An antibody Fv against an L7ae-like ribosomal protein

A helix-borne phenylalanine, with lysines and an arginine close by, is the most distinctive residue of this site on the 50S ribosomal protein L7ae-like protein from Bacillota. Acidic loops and a methionine-bearing helix also contribute. All structures and outcomes here are computed, and none has been confirmed by experiment.

Target: MLSKIDPNSRFVGFKQSKRAIENGDASCAYIAEDCEPQMRQYLETLCRNHNVKIEYLPTMKQLGTECGIEVDAAVAVIRQSH

Starting Fv: VH: EVQLVQSGAEVKKPGESLKISCKGSGYDFTSYFIGWVRQMPGKGLEWMGIIRPASSKKRYSPSFQGQVTISADKSISTAYLQWSSLKASDTAMYYCARRIRDLDALDFWGQGTLVTVSS VL: DIQMTQSPSSLSASVGDRVTITCRASQSVDSFLNWYQQKPGKAPKLLIYAASLLRSGVPSRFSGSGSGTDFTLTISSLQPEDFATYYCQQIESFPLTFGQGTKVEVK

The predicted pose of the binder on its target:
């Protein structure tokens, strides 16, 4: 559950998540099922190409809430331990 | 449906104060940022600043810092743009727009408020 | 501040033409670039985000490409409703600057 993970161990939002996945800094991505269709498709392809596990949440509202932010979010990632 | 409805056009003289409004409906107003964009007559778009209505935290473009005040009243789903002393150079169209964190884009725009400042 | 320069400033085109508009950033913005359409007397509309991703409901004749400093918006077959001014906007770093606009006019 995202809400139980140390805030310093996660990146929230498209820009931070994209960079973390590309840089090998993501172990898992959480994607909201109701985000923009082309964003969802892009993130799924990006995760596949970088061997990042995907977990889904039903809504951007729930994902934002579980990340402890007061705004909706389409994606968050868990930092890779190195 | 998501809507941002702005207050009506204003005709003002230099030195007067003004507060224009942007009311959001059809979504959870506190779940999104509200940005303000200026468009001077015949010119392009300029990013003025942004507010997070849930907390009233705001950030201005350096060009607009100290020139305007951005605020929000989340109890009535409304954001504001305010001048304490208008200048003729403030004549422009002013748009509010909703910003989504993940798109970092302005996905819904108000209809605009034309502000005319002349002597 | 990151400056965004669009080319051309204006162009004339006919229905059915392929239209290409470019946007250049003064430093890398990765893929963090949006495109907007604005018709006279109307508010802008978001077309493309993240350089190449179409907003839901935007016709597939619109496409975006590029990364780093050079970006292109393409309209594969111009329609009557596409005569408008187009703006790019970088969202890499604050302030989130717009390009100066490209006006697409009827020939």
């Amino acid at each position: 559950m995202l809400s139980k993970i140390d805030p310093n161990s996660r990146f929230v939002g498209f820009k931070q998540s994209k960079r973390a996945i590309e840089n090998g800094d993501a172990s898992c991505a959480y994607i909201a099922e109701d985000c923009e269709p082309q964003m969802r498709q892009y993130l799924e392809t990006l995760c596949r190409n970088h061997n990042v596990k995907i977990e889904y949440l039903p809504t951007m509202k729930q994902l934002g809430t579980e990340c402890g932010i007061e705004v909706d979010a389409a994606v968050a990632v868990i930092r890779q331990s190195h | 449906e998501v809507q941002l409805v702005q207050s009506g056009a204003e005709v003002k003289k230099p030195g007067e104060s003004l507060k224009i409004s942007c009311k959001g409906s059809g979504y959870d107003f506190t779940s999104y940022f509200i940005g303000w964009v200026r468009q001077m007559p015949g010119k392009g778009l300029e990013w003025m600043g942004i507010i997070r209505p849930a907390s009233s935290k705001k950030r201005y473009s350096p060009s607009f810092q100290g020139q305007v005040t951005i605020s929000a009243d989340k109890s009535i789903s409304t954001a504001y743009l305010q001048w304490s002393s208008l200048k003729a150079s403030d004549t422009a169209m002013y748009y509010c727009a909703r910003r989504i964190r993940d798109l970092d884009a302005l996905d819904f725009w108000g209809q605009g408020t034309l502000v005319t400042v002349s002597s | 501040d990151i400056q965004m320069t669009q080319s051309p400033s204006s162009l004339s085109a006919s229905v059915g033409d392929r239209v290409t508009i470019t946007c250049r950033a003064s430093q890398s913005v990765d893929s963090f670039l949006n495109w907007y359409q604005q018709k006279p007397g109307k508010a802008p509309k978001l077309l493309i985000y993240a350089a190449s991703l179409l907003r839901s409901g935007v016709p597939s004749r619109f496409s975006g490409s590029g990364s780093g400093t050079d970006f292109t918006l393409t309209i594969s077959s111009l329609q009557p409703e596409d005569f408008a001014t187009y703006y790019c906007q970088q969202i890499e770093s604050f302030p989130l600057t717009f390009g100066q606009g490209t006006k697409v006019e009827v020939k």

Numbering is sequential along each chain. Binder residues are marked VH or VL, and unmarked residues are the target's. Each step is compared with the parent sequence, the best design so far.

1. With VH Asp102 to Glu and VL Asp30 to Ile applied, predicted binding is greatly reduced. VH Asp102 hydrogen-bonds to the backbone of both Phe14 and Ala74, whereas the longer glutamate keeps only the Phe14 bond. The uncharged VL Ile30 gives up salt bridges to Lys18 and Arg19. Either loss could be responsible.

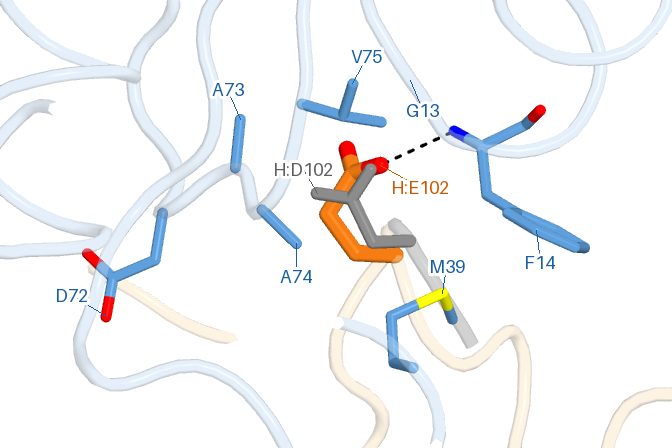
VH Asp102 to Glu near Phe14 and Ala74, with the old side chain gray, the new one orange and target residues blue. Here and below, any dashes link polar atoms that lie close in one sampled model; the text goes by what most predictions agree on, which may be fewer bonds.

2. The modelled outcome of VL Phe32 to Glu and VL Ser52 to Tyr is a loss of engagement. The VL Phe32 ring lies against Phe14, Lys15, Lys18 and Arg19, but glutamate retains only Lys15, despite its complementary charge. VL position 52 just grazes Qln38's side of the site either way, so the missing ring is the likelier cause.

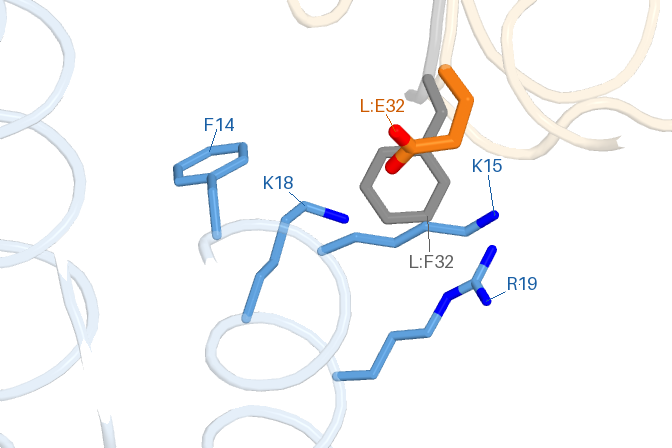
VL Phe32 to Glu beside Phe14, Lys15, Lys18 and Arg19.

3. With VH Ser31 to Gly and VH Tyr32 to Lys, the predicted grip is tighter than before. VH Lys32 replaces a hydrogen bond to Asp72 with a salt bridge, while VH Gly31 drops a bond to Lys61 but keeps the main-chain bond to Asp72. The charge pair plausibly helps, though the substitutions are not separated. Both enter the parent sequence.

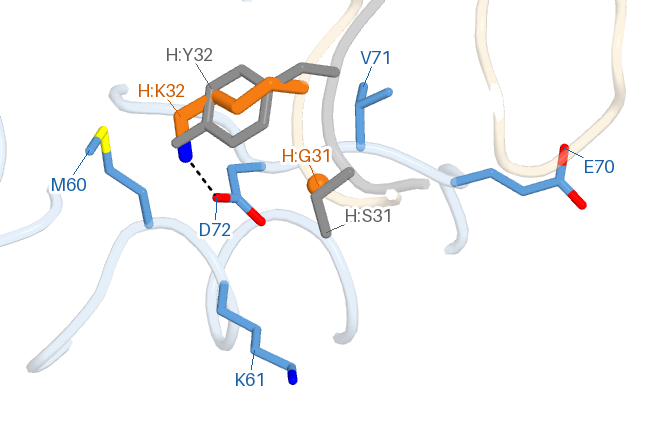
VH Ser31 to Gly and VH Tyr32 to Lys near Lys61 and Asp72.

4. The mutant combining VH Arg52 to Ser, VH Asp102 to Thr, VH Leu103 to Val and VL Phe32 to Ile is predicted to be strongly affinity-reducing. VH Thr102 makes neither backbone hydrogen bond, VL Ile32 reaches only Phe14, and VH Ser52 scarcely meets Val71. A new contact between VH Val103 and Phe14 apparently cannot compensate.

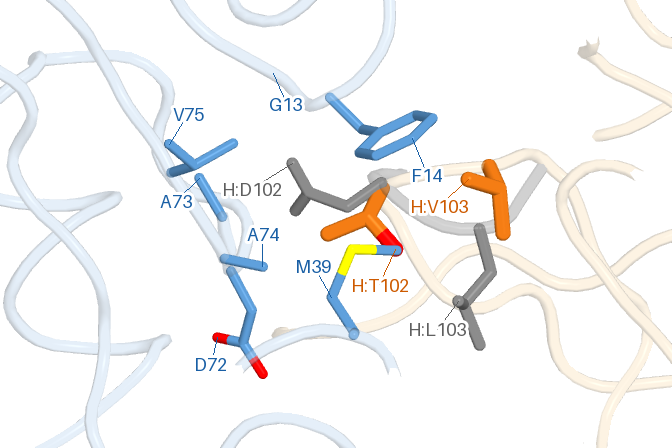
VH Asp102 to Thr and VH Leu103 to Val near Phe14, Met39 and Ala74.

5. With VL Tyr49 to Phe and VL Ser52 to Gln, the computed hold is essentially unchanged. The ring still rests on Glu36 and Met39, suggesting that the hydroxyl's bond to the Met39 backbone is dispensable. VL Gln52 stays peripheral, and the parent sequence stands.

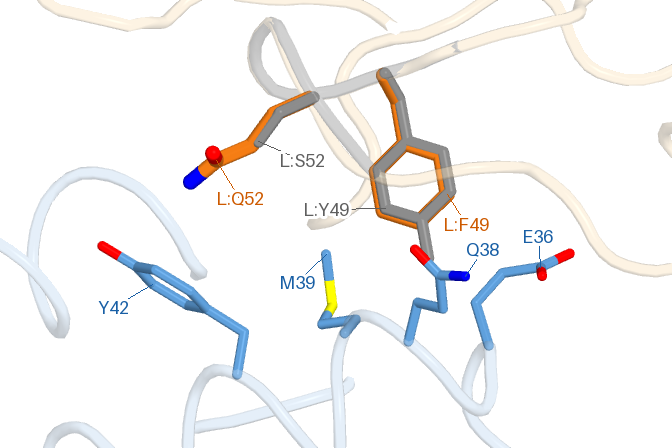
VL Tyr49 to Phe and VL Ser52 to Gln near Glu36, Gln38 and Met39.

6. On this prediction, VH Arg101 to His and VL Arg55 to Phe would make binding stronger. VH position 101 moves from Ile69 and Val71 to Met60 and Ala74. VL Phe55 settles against Glu36, which the arginine only brushes in the parent sequence, and VL Ser56 gains a hydrogen bond there. Compact rings may fit better than long cationic side chains, and both are carried forward.

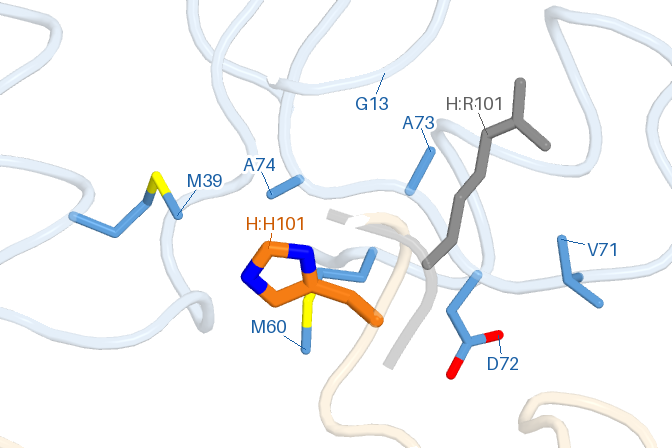
VH Arg101 to His among Met60, Val71 and Ala74.

7. With VH Lys32 to Arg, VH Ser55 to Tyr, VL Asp30 to Glu and VL Ser52 to Lys applied, predicted binding is maintained. VH Arg32 preserves the Asp72 salt bridge, and VL Glu30 keeps Arg19 but releases Lys18. VH Tyr55 trades a hydrogen bond to Glu70 for packing, while VL Lys52 remains marginal. Conserved charges probably explain the tolerance, and nothing is adopted.

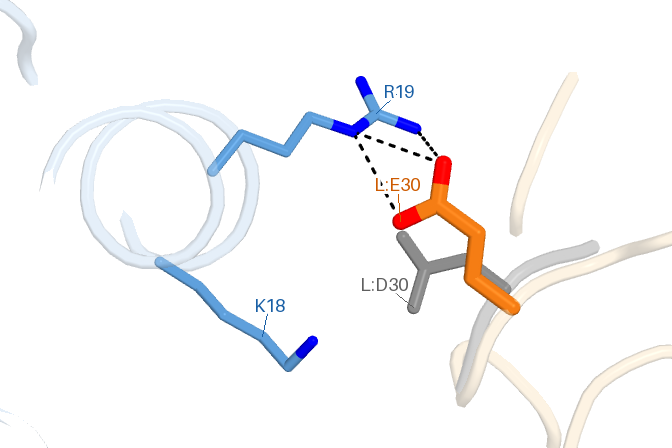
VL Asp30 to Glu beside Lys18 and Arg19.

8. The computed outcome of VH Asp104 to Glu and VL Ser31 to Ile is no real change in engagement. VL Ile31 nestles against Phe14, Lys18 and Tyr42, but VL Ala50 loses Phe14, perhaps offsetting that gain. VH Glu104 finds no stable partner, and the parent sequence is retained.

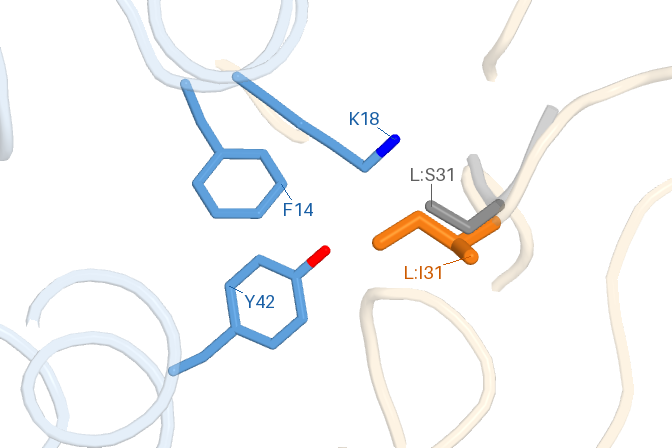
VL Ser31 to Ile near Phe14, Lys18 and Tyr42.

9. With VH Lys32 to Gly, VL Leu53 to Trp, VL Ser56 to Gly and VL Glu92 to Arg, the modelled grip is far looser. The glycines remove the Asp72 salt bridge and the Glu36 hydrogen bonds. VL Arg92 puts positive charge beside the basic helix, and both salt bridges to Arg19 disappear. VL Trp53 adds Phe14 and Met39 contacts without rescuing the combination.

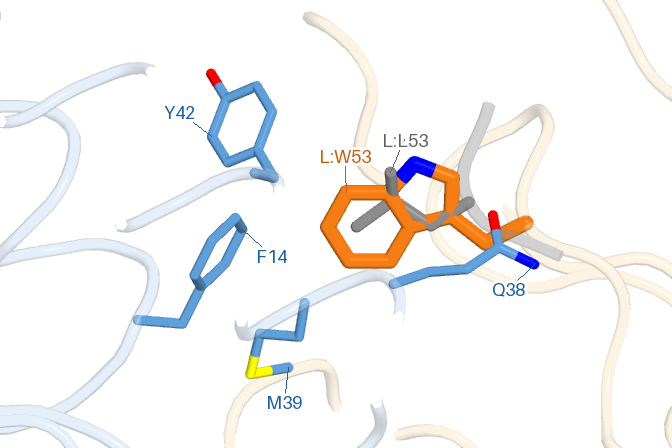
VL Leu53 to Trp among Phe14, Gln38, Met39 and Tyr42.

10. The mutant with VH Ser55 to Asn and VL Phe55 to Pro is predicted to be affinity-neutral, and is not kept. Asparagine preserves the hydrogen bond to Glu70. Proline largely withdraws from Glu36, while VH Arg52 gains a possibly compensating bond to the Ile69 backbone.

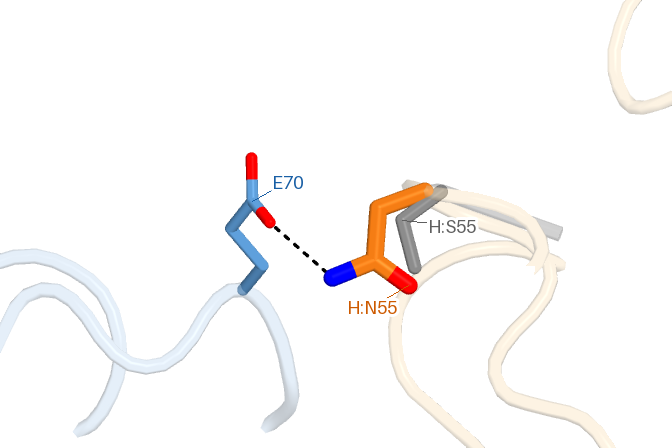
VH Ser55 to Asn beside Glu70.

11. With VL Phe32 to Glu and VL Tyr49 to Arg, the expected hold is much weaker. VL Glu32 again touches only Lys15. VL Arg49 forms a salt bridge with Glu36 but surrenders the ring's packing and the Met39 backbone bond. Charge pairing seems a poor exchange for these aromatic surfaces.

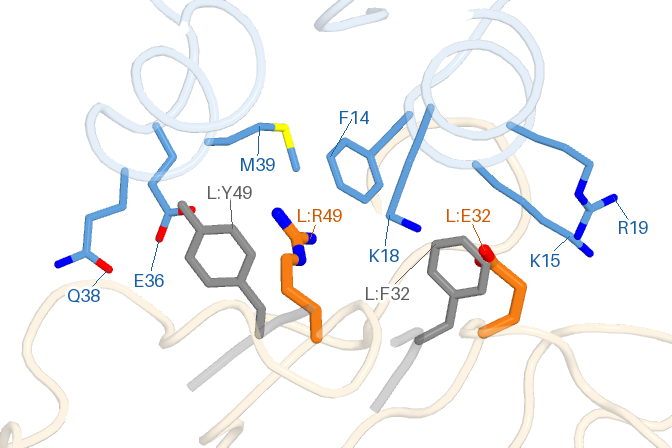
VL Phe32 to Glu and VL Tyr49 to Arg near Phe14, Lys15, Glu36 and Met39.

12. On this prediction, VH Arg52 to Val and VH His101 to Asn would leave binding about the same. Both smaller side chains only skim the target, loosening contact with Val71, Met60 and Ala74. A new salt bridge from VH Lys57 to Glu70 may make up the difference. The parent sequence stays.

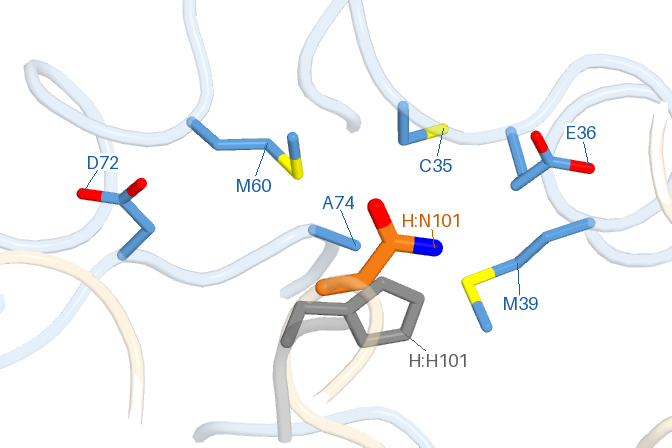
VH His101 to Asn near Met39, Met60 and Asp72.

13. With VH Ile100 to Asp, VH Asp104 to Glu, VL Ser31 to Ile and VL Ile91 to Ser applied, predicted binding is enhanced. VH Glu104 now forms a salt bridge with Lys15, and VL Ile31 again meets Phe14, Lys18 and Tyr42. That pair is neutral in step 8, so the gain appears to need at least one of the other substitutions. Their own contacts do not say why: VH Asp100 leaves Glu36, and VL Ser91 simply keeps a main-chain bond to Lys15. All four join the parent sequence.

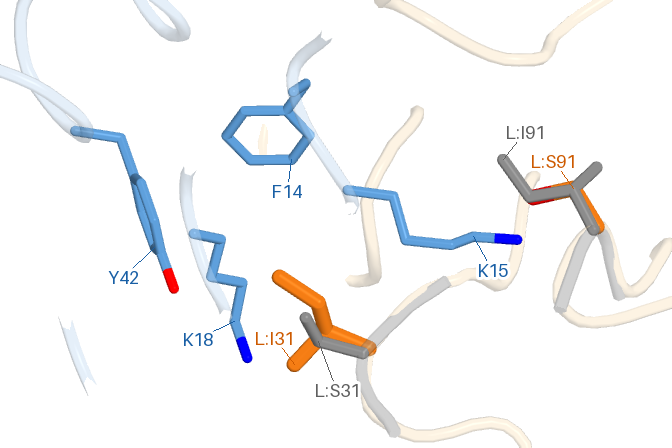
VL Ser31 to Ile and VL Ile91 to Ser near Phe14, Lys15, Lys18 and Tyr42.

14. The predicted outcome of VH His101 to Tyr and VH Asp102 to Ser is no appreciable change in engagement. Serine loses the Phe14 backbone bond but keeps the one to Ala74. Tyrosine bonds to the Val12 backbone and spreads onto Gly13, Ile69 and Ala73, which may compensate. Neither is adopted.

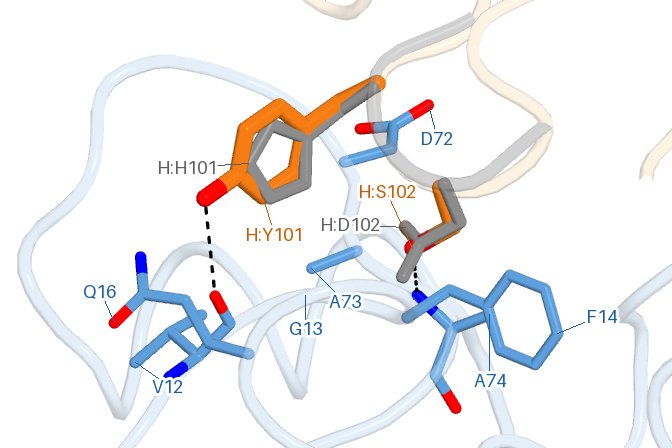
VH Asp102 to Ser and VH His101 to Tyr near Val12, Phe14 and Ala74.

15. With VH Asp102 to Ile and VL Phe32 to Glu, the computed grip is far looser than before. Isoleucine reaches Met60 and Asp72, but its side chain cannot hydrogen-bond to the target backbone. Both positions lose Phe14, and the VH Asp28 salt bridge to Lys61 also goes.

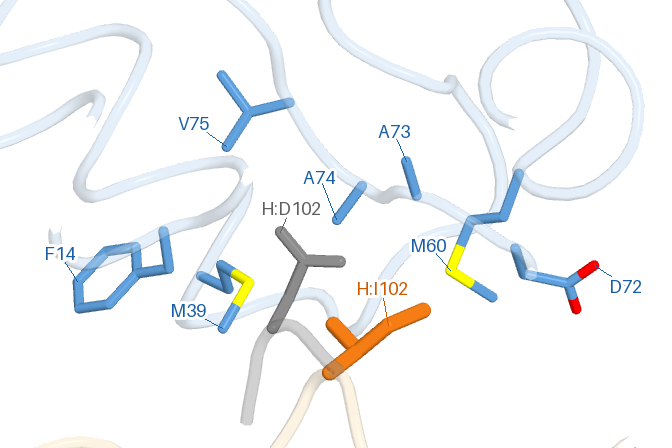
VH Asp102 to Ile among Phe14, Met39, Met60 and Ala74.

16. The mutant combining VH Lys32 to Tyr, VL Asp30 to Tyr, VL Tyr49 to Asn and VL Ser91 to Gln is predicted to be affinity-reducing. The new tyrosines forfeit salt bridges to Asp72, Lys18 and Arg19, and the small VL Asn49 hardly reaches Met39. VL Gln91 keeps its main-chain bond to Lys15, making it the least likely culprit.

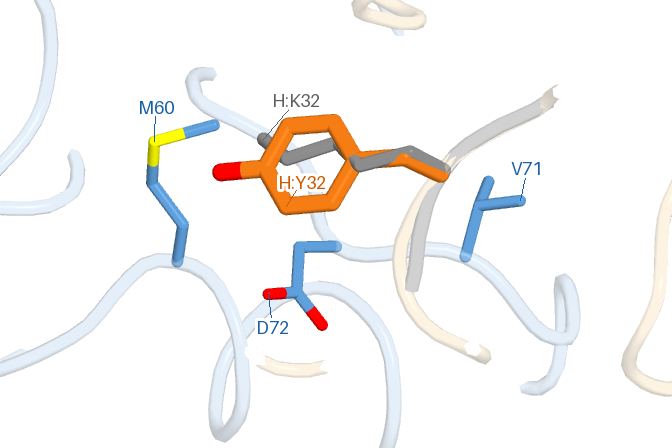
VH Lys32 to Tyr near Met60, Val71 and Asp72.

17. On this prediction, VH Asp102 to Ile and VL Leu54 to Tyr would make binding much weaker. Isoleucine again offers packing in place of both backbone bonds, and the VH Glu104 salt bridge to Lys15 is lost. VL Tyr54 leans on Gln38 but no longer hydrogen-bonds to it. Since VL Phe32 is present this time, suspicion of VH Ile102 grows.

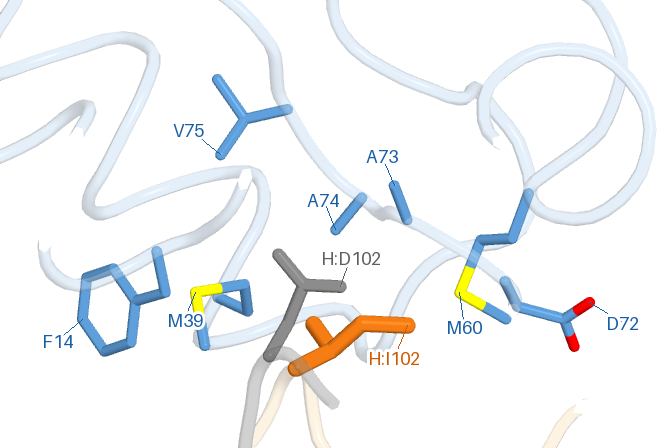
VH Asp102 to Ile near Phe14, Asp72, Ala73 and Ala74.

The best design is that of step 13, which includes the substitutions from steps 3 and 6 and is predicted to bind far better than the start.

Final Fv: VH: EVQLVQSGAEVKKPGESLKISCKGSGYDFTGKFIGWVRQMPGKGLEWMGIIRPASSKKRYSPSFQGQVTISADKSISTAYLQWSSLKASDTAMYYCARRDHDLEALDFWGQGTLVTVSS VL: DIQMTQSPSSLSASVGDRVTITCRASQSVDIFLNWYQQKPGKAPKLLIYAASLLFSGVPSRFSGSGSGTDFTLTISSLQPEDFATYYCQQSESFPLTFGQGTKVEVK

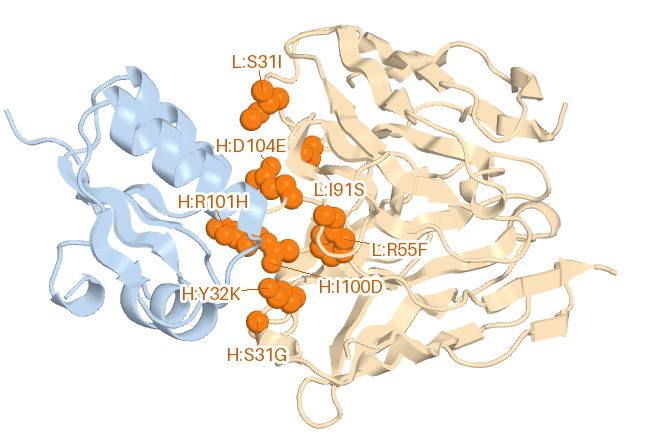
The final complex, with the target pale blue, the binder pale orange and side chains that differ from the start as orange spheres.

For this target, the predictions favor a short hydrogen-bonding side chain at VH position 102. Aspartate engages the Phe14 and Ala74 backbone, and serine, which keeps the Ala74 bond, is tolerated alongside VH Tyr101. They also favor aromatic rings at VL position 32, against Phe14 and Lys15, and at VL position 49, against Glu36 and Met39. Around these, the preferred charges complement the target: lysine or arginine at VH position 32 for Asp72, and acids at VL positions 30 and 92 and VH position 104 for Lys15, Lys18 and Arg19. VH positions 52, 55 and 101 and VL position 52 look more permissive.

Because substitutions always come in groups, each preference is an inference. The predictions argue against glutamate, threonine or isoleucine at VH position 102, against trading either aromatic ring for a charged or smaller side chain, and against removing or reversing the charges that face Asp72 and the basic helix.